# Fitting a minibinder to a phospholipid transport protein

The surface we are looking at is a patch of helices and loops, where hydrophobic side chains lie among serines and a few charged groups. It belongs to our target, the phospholipid transport system transporter-binding protein from Pseudidiomarina. A 93-residue minibinder covers it, mainly with its first and third helices.

Here is the target: MSECKWQRHENEIKLQGELSRVTVPALWQQRQQWLQGTDTVTLNFAGVEKVDSAGVAMLIAAQRELLDAHRALKITHATAQLRAMVQVSGVESILELNDSMRK

And here is the starting binder: SVKAMWLRVKDILIDAYAIFAALRVAYANYITGKDKKELNKLFKQYEKAFDKAEKAGLAGDKKKLLKELKNLKKIFRKFIKILIKAKDRAGNN

Predicted complex (target, then binder):
Amino acid sequence: MSECKWQRHENEIKLQGELSRVTVPALWQQRQQWLQGTDTVTLNFAGVEKVDSAGVAMLIAAQRELLDAHRALKITHATAQLRAMVQVSGVESILELNDSMRK
Amino acid sequence: SVKAMWLRVKDILIDAYAIFAALRVAYANYITGKDKKELNKLFKQYEKAFDKAEKAGLAGDKKKLLKELKNLKKIFRKFIKILIKAKDRAGNN
């Protein structure tokens, strides 16, 4: 069974596993826990093995929800798959990725 | 082969379509009535261009496939212009 686990430290959420059609609904349902606070939320993709367009849709929805509160979403350690989907669709000006965060 | 190239690109185009659909939903309250009509037109144009690209790719017609991929990229850029405006409006409220 596919799953996406998350661990939060301060404003950084480390994701593990798969961010996909199968796992997004449960993760989204928990969003009050991982989006809480008043500052930028950082989603760290270093532990993510698979991303599909439902995963990107969740990132867009999270960004939109944070924008309503005048907060930002930051993405670090974006996978090659995530970068490819954002680049081909041309949405990097809307959903920005940070390539300098390695490890 | 032309068909192999198409099969590789096809999934990317399906993903892009889904991403634009998600953006349209997320920013719906900040898209003007005029731009909503334009987006409806752009989604239909995307679907037609995708169908033409698939036919060309499966038939081995590289020239037509590349023409339709170029057309799809122009459609993507029009999507982005509308959605950037909507995001800017959302950020100002």
């Amino acid at each position: 069974m596919s799953e996406c686990k998350w661990q939060r430290h301060e404003n950084e959420i480390k994701l593990q596993g798969e961010l996909s059609r199968v796992t997004v609904p449960a993760l989204w349902q928990q969003r009050q826990q991982w989006l809480q606070g008043t500052d930028t939320v950082t989603l760290n993709f270093a532990g993510v093995e698979k991303v599909d367009s439902a995963g990107v849709a969740m990132l867009i929805a999270a960004q939109r929800e944070l924008l309503d509160a005048h907060r930002a979403l930051k993405i670090t350690h974006a996978t090659a798959q995530l970068r490819a989907m954002v680049q081909v669709s041309g949405v990097e000006s809307i959903l920005e990725l940070n390539d300098s965060m390695r490890k | 082969s032309v068909k192999a190239m198409w099969l590789r690109v096809k999934d990317i185009l399906i993903d892009a379509y889904a991403i634009f659909a998600a953006l349209r939903v997320a920013y719906a309250n900040y898209i003007t009535g005029k731009d909503k009509k334009e987006l409806n037109k752009l989604f239909k144009q995307y679907e037609k261009a995708f169908d033409k690209a698939e036919k060309a790719g499966l038939a081995g017609d590289k020239k037509k496939l590349l023409k339709e991929l170029k057309n799809l990229k122009k459609i993507f850029r029009k999507f982005i212009k509308i959605l950037i405006k909507a995001k800017d409006r959302a950020g100002n409220n």

All the structures and binding effects are computed, not measured, and may be mistaken. Each candidate makes substitutions in the binder, starting from the best design so far, and is compared with that design.

## Tyr30Arg

Tyr30Arg is predicted to be harmful. The tyrosine sits in a binder loop and rests against the target's Arg64. With arginine there, the binder cannot be placed reliably, perhaps because the two positive charges repel. We keep tyrosine.

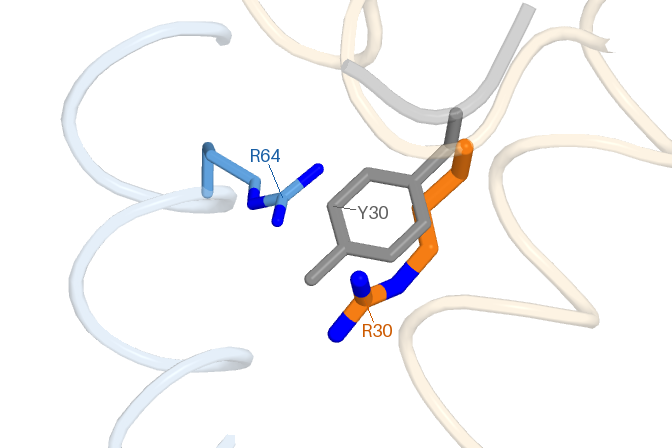
Tyr30Arg beside the target's Arg64, with the old side chain gray, the new one orange and the target blue. Dashes in these pictures mark polar contacts in a single prediction; only those that persist from model to model count as bonds in the text.

## Ile19Thr and Leu23His

Together, Ile19Thr and Leu23His come out far behind in the prediction. On helix 1, Ile19 meets the target's Val56, Met85, Ser89 and Val91, while Leu23 meets its Ile60, Val91 and Ile94. No convincing binding arrangement remains. Polar groups probably suit this greasy patch poorly, though we cannot divide the blame. Neither stays.

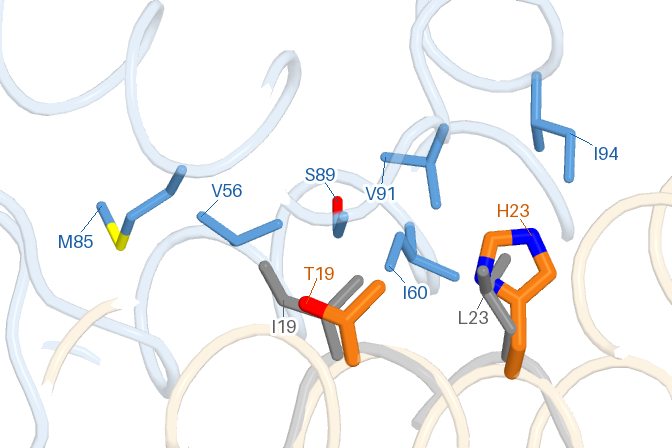
Ile19Thr and Leu23His, overlaid on the earlier pose, with target residues including Val56, Ile60 and Val91.

## Ile80Val

With Ile80Val, predicted affinity rises sharply. On helix 3, isoleucine leans on the target's Gly90, whereas valine, one carbon smaller, only grazes that loop. The target's Ser89 also trades contact with the binder's Ile19 for Phe76. Trimming the side chain may let the helices settle more comfortably. We carry Val80 forward.

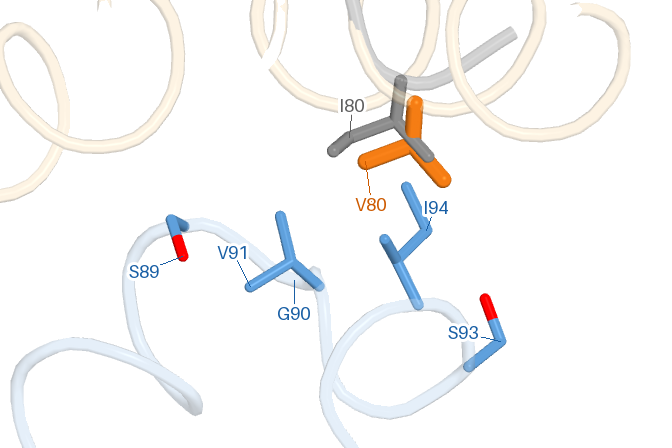
Ile80Val near the target's Ser89, Gly90, Val91, Ser93 and Ile94.

## Ile19His

The predicted effect of Ile19His is strongly negative. Isoleucine fits against the target's Val56, Met85 and Val91; histidine leaves the binder's placement uncertain. Like threonine earlier, it puts polar atoms where hydrocarbon seems to be preferred. Ile19 stays.

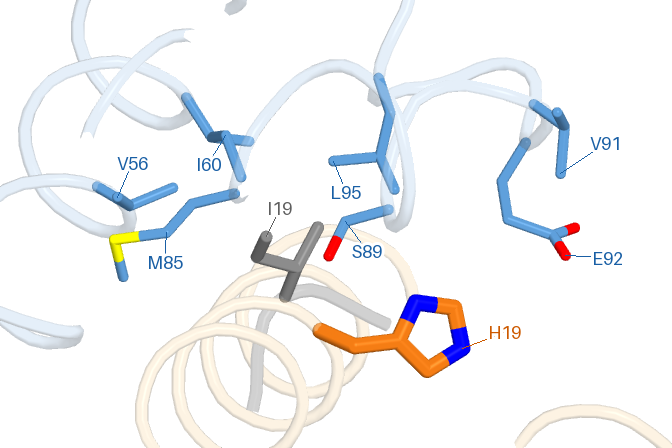
Ile19His among target residues including Val56, Met85 and Val91.

## Leu23Val

Leu23Val scores far below the best design so far. Leucine reaches the target's Ile60 and Ile94, and with valine no dependable complex emerges. Valine is hydrophobic too, so this position probably needs length as well. We retain leucine.

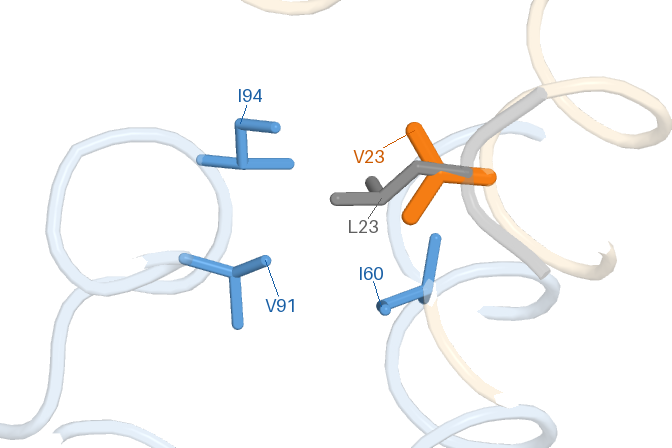
Leu23Val with the target's Ile60, Val91 and Ile94.

## Ala22Trp

Ala22Trp is predicted to be very harmful. Alanine's methyl group on helix 1 lies against the target's Ala57. Tryptophan probably cannot fit that close approach, which would explain why the binder finds no clear seat. We leave it behind.

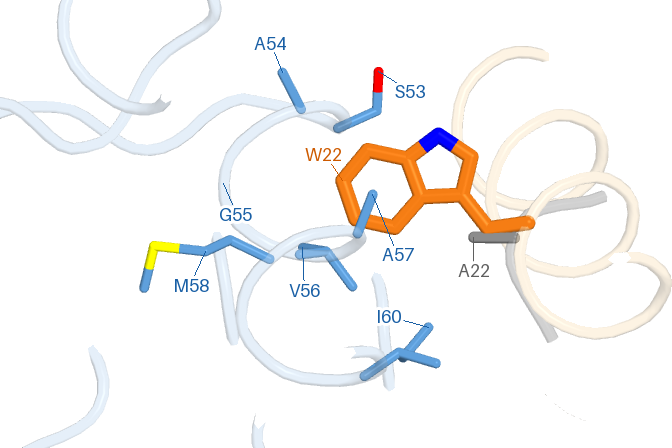
Ala22Trp, overlaid on the earlier pose, with target residues including Ser53, Ala57 and Ile60.

## Lys70Glu

Lys70Glu is predicted to be harmless, with no real gain either. Neither side chain at this helix 3 position keeps in touch with the target, which probably explains why reversing the charge matters so little. Lysine remains.

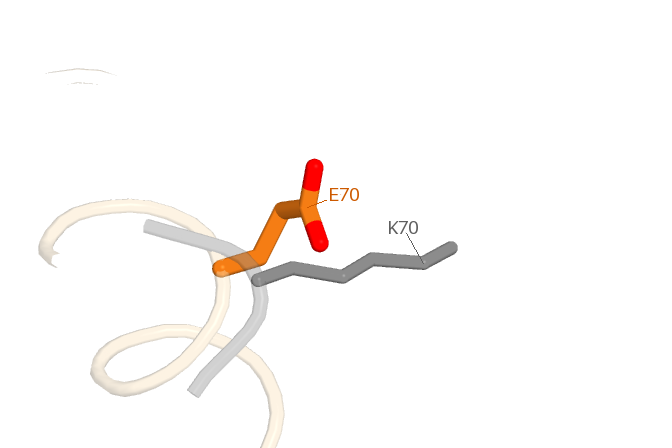
Lys70Glu, with no target residue close enough to draw.

## Lys87His

With Lys87His, predicted affinity falls steeply. Both side chains touch the target's Ile94 from helix 3, but contacts shift elsewhere. The binder's Ile19 and Phe20 lose the target's Val91, and its Ala16 loses the target's Ser89. Meanwhile, binder residues Ile19, Tyr27 and Val80 pick up the target's Ser89, Ile94 and Gly90, respectively. Poorer coverage of Val91 may outweigh those gains. We keep lysine.

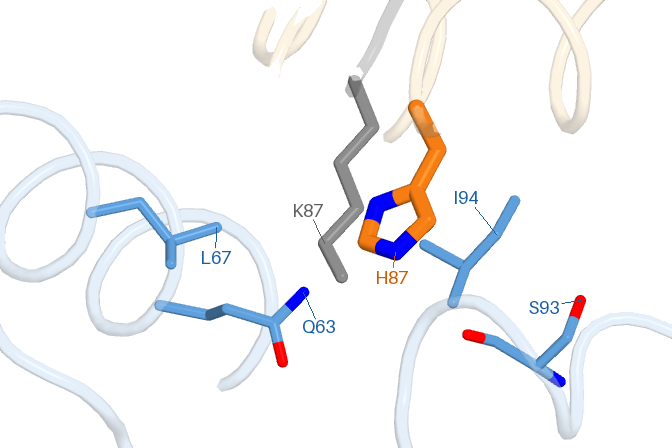
Lys87His near the target's Gln63, Leu67, Ser93 and Ile94.

## Ala18Asn

Ala18Asn comes out ahead in the prediction. From helix 1, alanine hardly reaches the target's Ser53, but asparagine's amide forms a hydrogen bond with it. That bond plausibly more than pays for a lost contact between the binder's Phe76 and the target's Ser89. Asn18 joins the design.

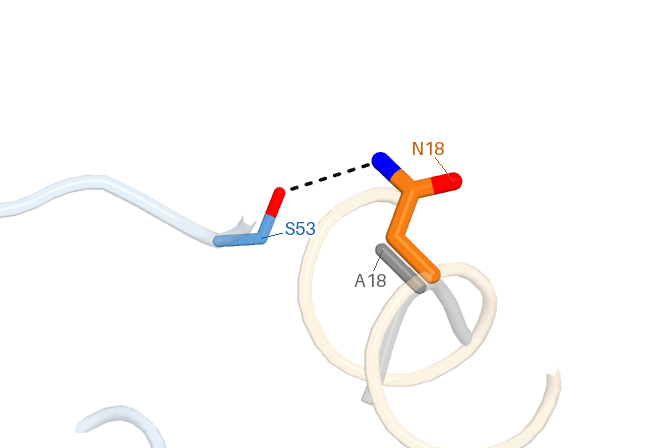
Ala18Asn beside the target's Ser53.

## Phe76Arg

Phe76Arg is predicted to be helpful. The phenylalanine on helix 3 now only skims the target's Val88 and Ser89, while arginine donates a hydrogen bond to the backbone of Val88. A long polar side chain seems more useful here, even though the binder's Phe20 slips off the target's Val91. We adopt Arg76.

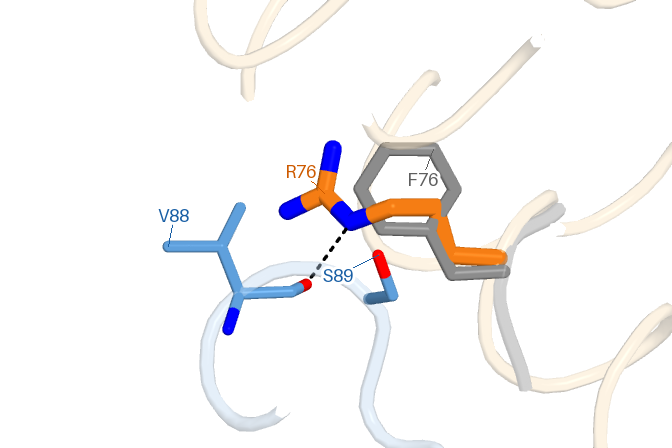
Phe76Arg with the target's Val88 and Ser89.

## Phe20Tyr and Ala22Asp

For Phe20Tyr with Ala22Asp, both on helix 1, the predicted effect is negative. Tyrosine keeps phenylalanine's contact with the target's Ser89, adds a hydrogen bond to its backbone and reaches nearby Val91. Aspartate, like alanine, touches the target's Ala57. However, the target's Ser53 loses both its contact with the binder's Asp15 and its bond to Asn18, which may be the greater cost. We take neither substitution.

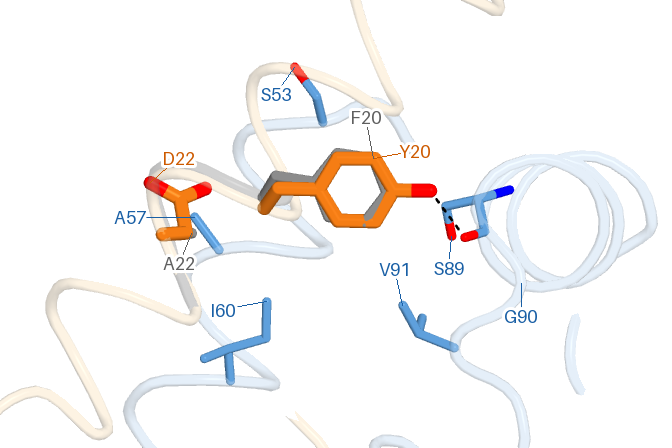
Phe20Tyr and Ala22Asp with target residues including Ser53, Ala57, Ser89 and Val91.

## Ala22Asp

Ala22Asp alone scores far below the best design so far. Contact with the target's Ala57 persists, and the binder's Phe20 regains the target's Val91, but the bond from Asn18 to the target's Ser53 disappears again. As with tryptophan, there may be too little room, so alanine stays. The milder loss in the previous candidate suggests that Tyr20 partly offsets the aspartate.

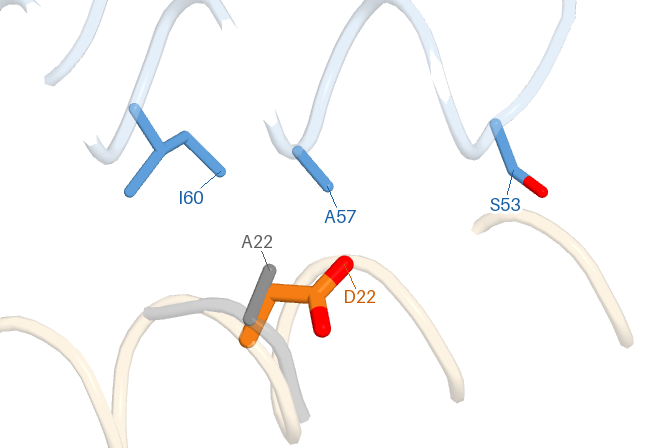
Ala22Asp near the target's Ser53, Ala57 and Ile60.

## Asp15Leu

Asp15Leu comes out far behind in the prediction. Either side chain touches the target's Ser53 and Met85 from helix 1. Yet the binder's Asn18, Phe20 and Leu23 lose their respective links to the target's Ser53, Ser89 and Val91. In exchange, Phe20 reaches Val91, and the binder's Tyr30 hydrogen-bonds to the target's Asp68. Aspartate may help maintain the polar arrangement around Ser53, and we keep it.

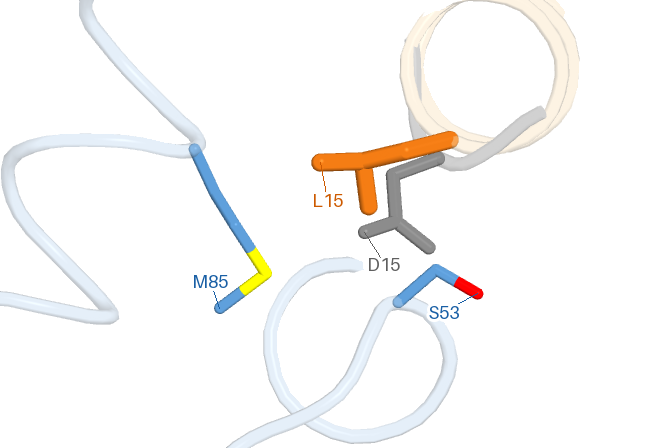
Asp15Leu with the target's Ser53 and Met85.

## Tyr27His

With Tyr27His, predicted affinity falls. This helix 1 tyrosine hydrogen-bonds to the target's Gln63 and lies along its Arg64. The shorter histidine bonds to Arg64 instead, and the backbone of the binder's Ala26 loses its own bond to that arginine. New contacts from the binder's Tyr30 and Lys87 to the target's Asp68 and Leu67 apparently do not compensate. Tyrosine stays.

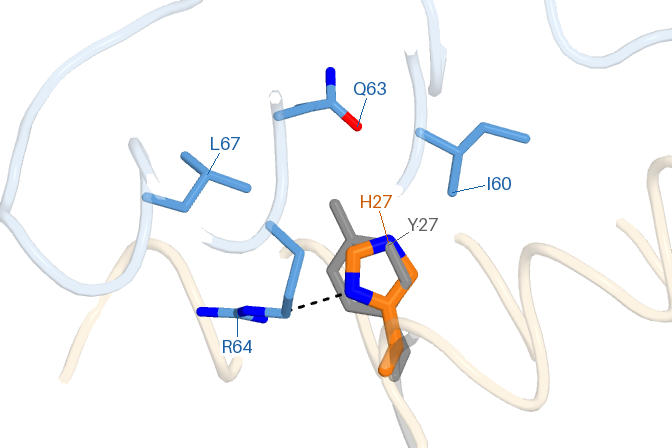
Tyr27His among the target's Ile60, Gln63, Arg64 and Leu67.

## Arg76Lys

Arg76Lys leaves predicted affinity about level. Lysine preserves the hydrogen bond to the target's Val88 backbone, suggesting that either long, positive donor can do the job. We continue with arginine.

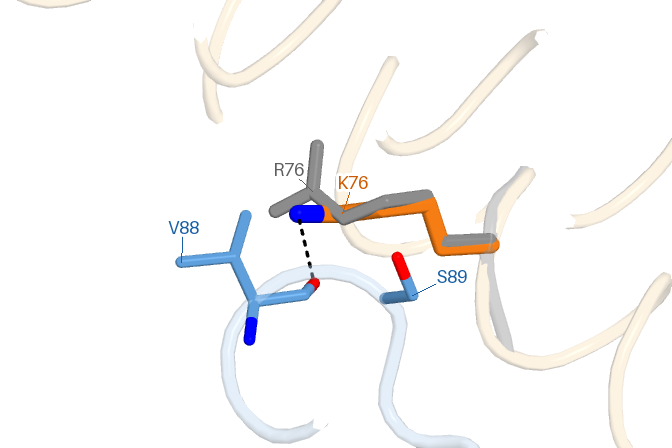
Arg76Lys beside the target's Val88 and Ser89.

## Ile12Gly and Ile84Lys

Ile12Gly and Ile84Lys together have a positive predicted effect. On helix 1, glycine gives up most of isoleucine's contact with the target's Val88. On helix 3, lysine keeps contact with the target's Ile94 and adds its Ser93, perhaps because a hydrocarbon stem with a charged tip suits this mixed surface. The binder's Phe20 also regains the target's Val91. We cannot credit either substitution separately, and we keep both.

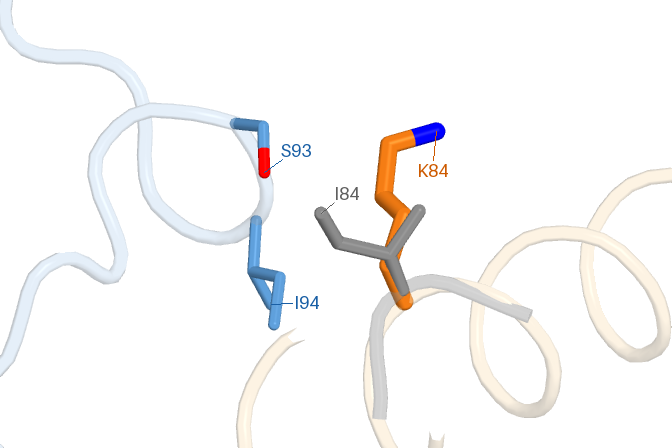
Ile84Lys with the target's Ser93 and Ile94.

## What this target wants from a binder

That last candidate is the best overall. With Ile12Gly, Ala18Asn, Phe76Arg, Ile80Val and Ile84Lys, it scores far above the start, and its interface is predicted with confidence.

Here is its sequence: SVKAMWLRVKDGLIDAYNIFAALRVAYANYITGKDKKELNKLFKQYEKAFDKAEKAGLAGDKKKLLKELKNLKKIRRKFVKILKKAKDRAGNN

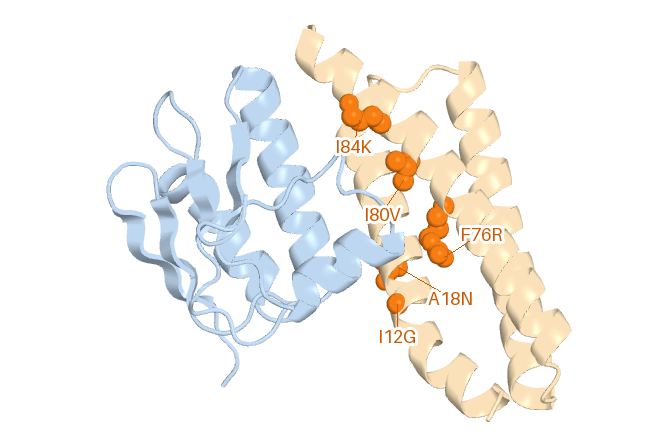
The final complex, with the target pale blue, the binder pale orange and side chains that differ from the start as orange spheres.

The predictions favor a hydrophobic center on binder helix 1: Ile19, Phe20 and a full-length Leu23 over the target's Val56, Ile60, Met85, Val91 and Ile94, with little Ala22 opposite the target's Ala57. Around it, they favor Asp15 and Asn18 at the target's Ser53, and Tyr27 and Tyr30 by its Gln63 and Arg64.

On binder helix 3, they favor a long, positive hydrogen-bond donor at 76, the smaller valine at 80 and lysine at 87. Lys84 has support only in combination with Gly12.

They argue against polar residues in the hydrophobic center, a shorter side chain at binder position 23, bulk or negative charge at 22, leucine at 15, arginine at 30 and histidine at 27 or 87. And because a substitution can keep its own contacts while disturbing others, we should judge each one across the whole interface.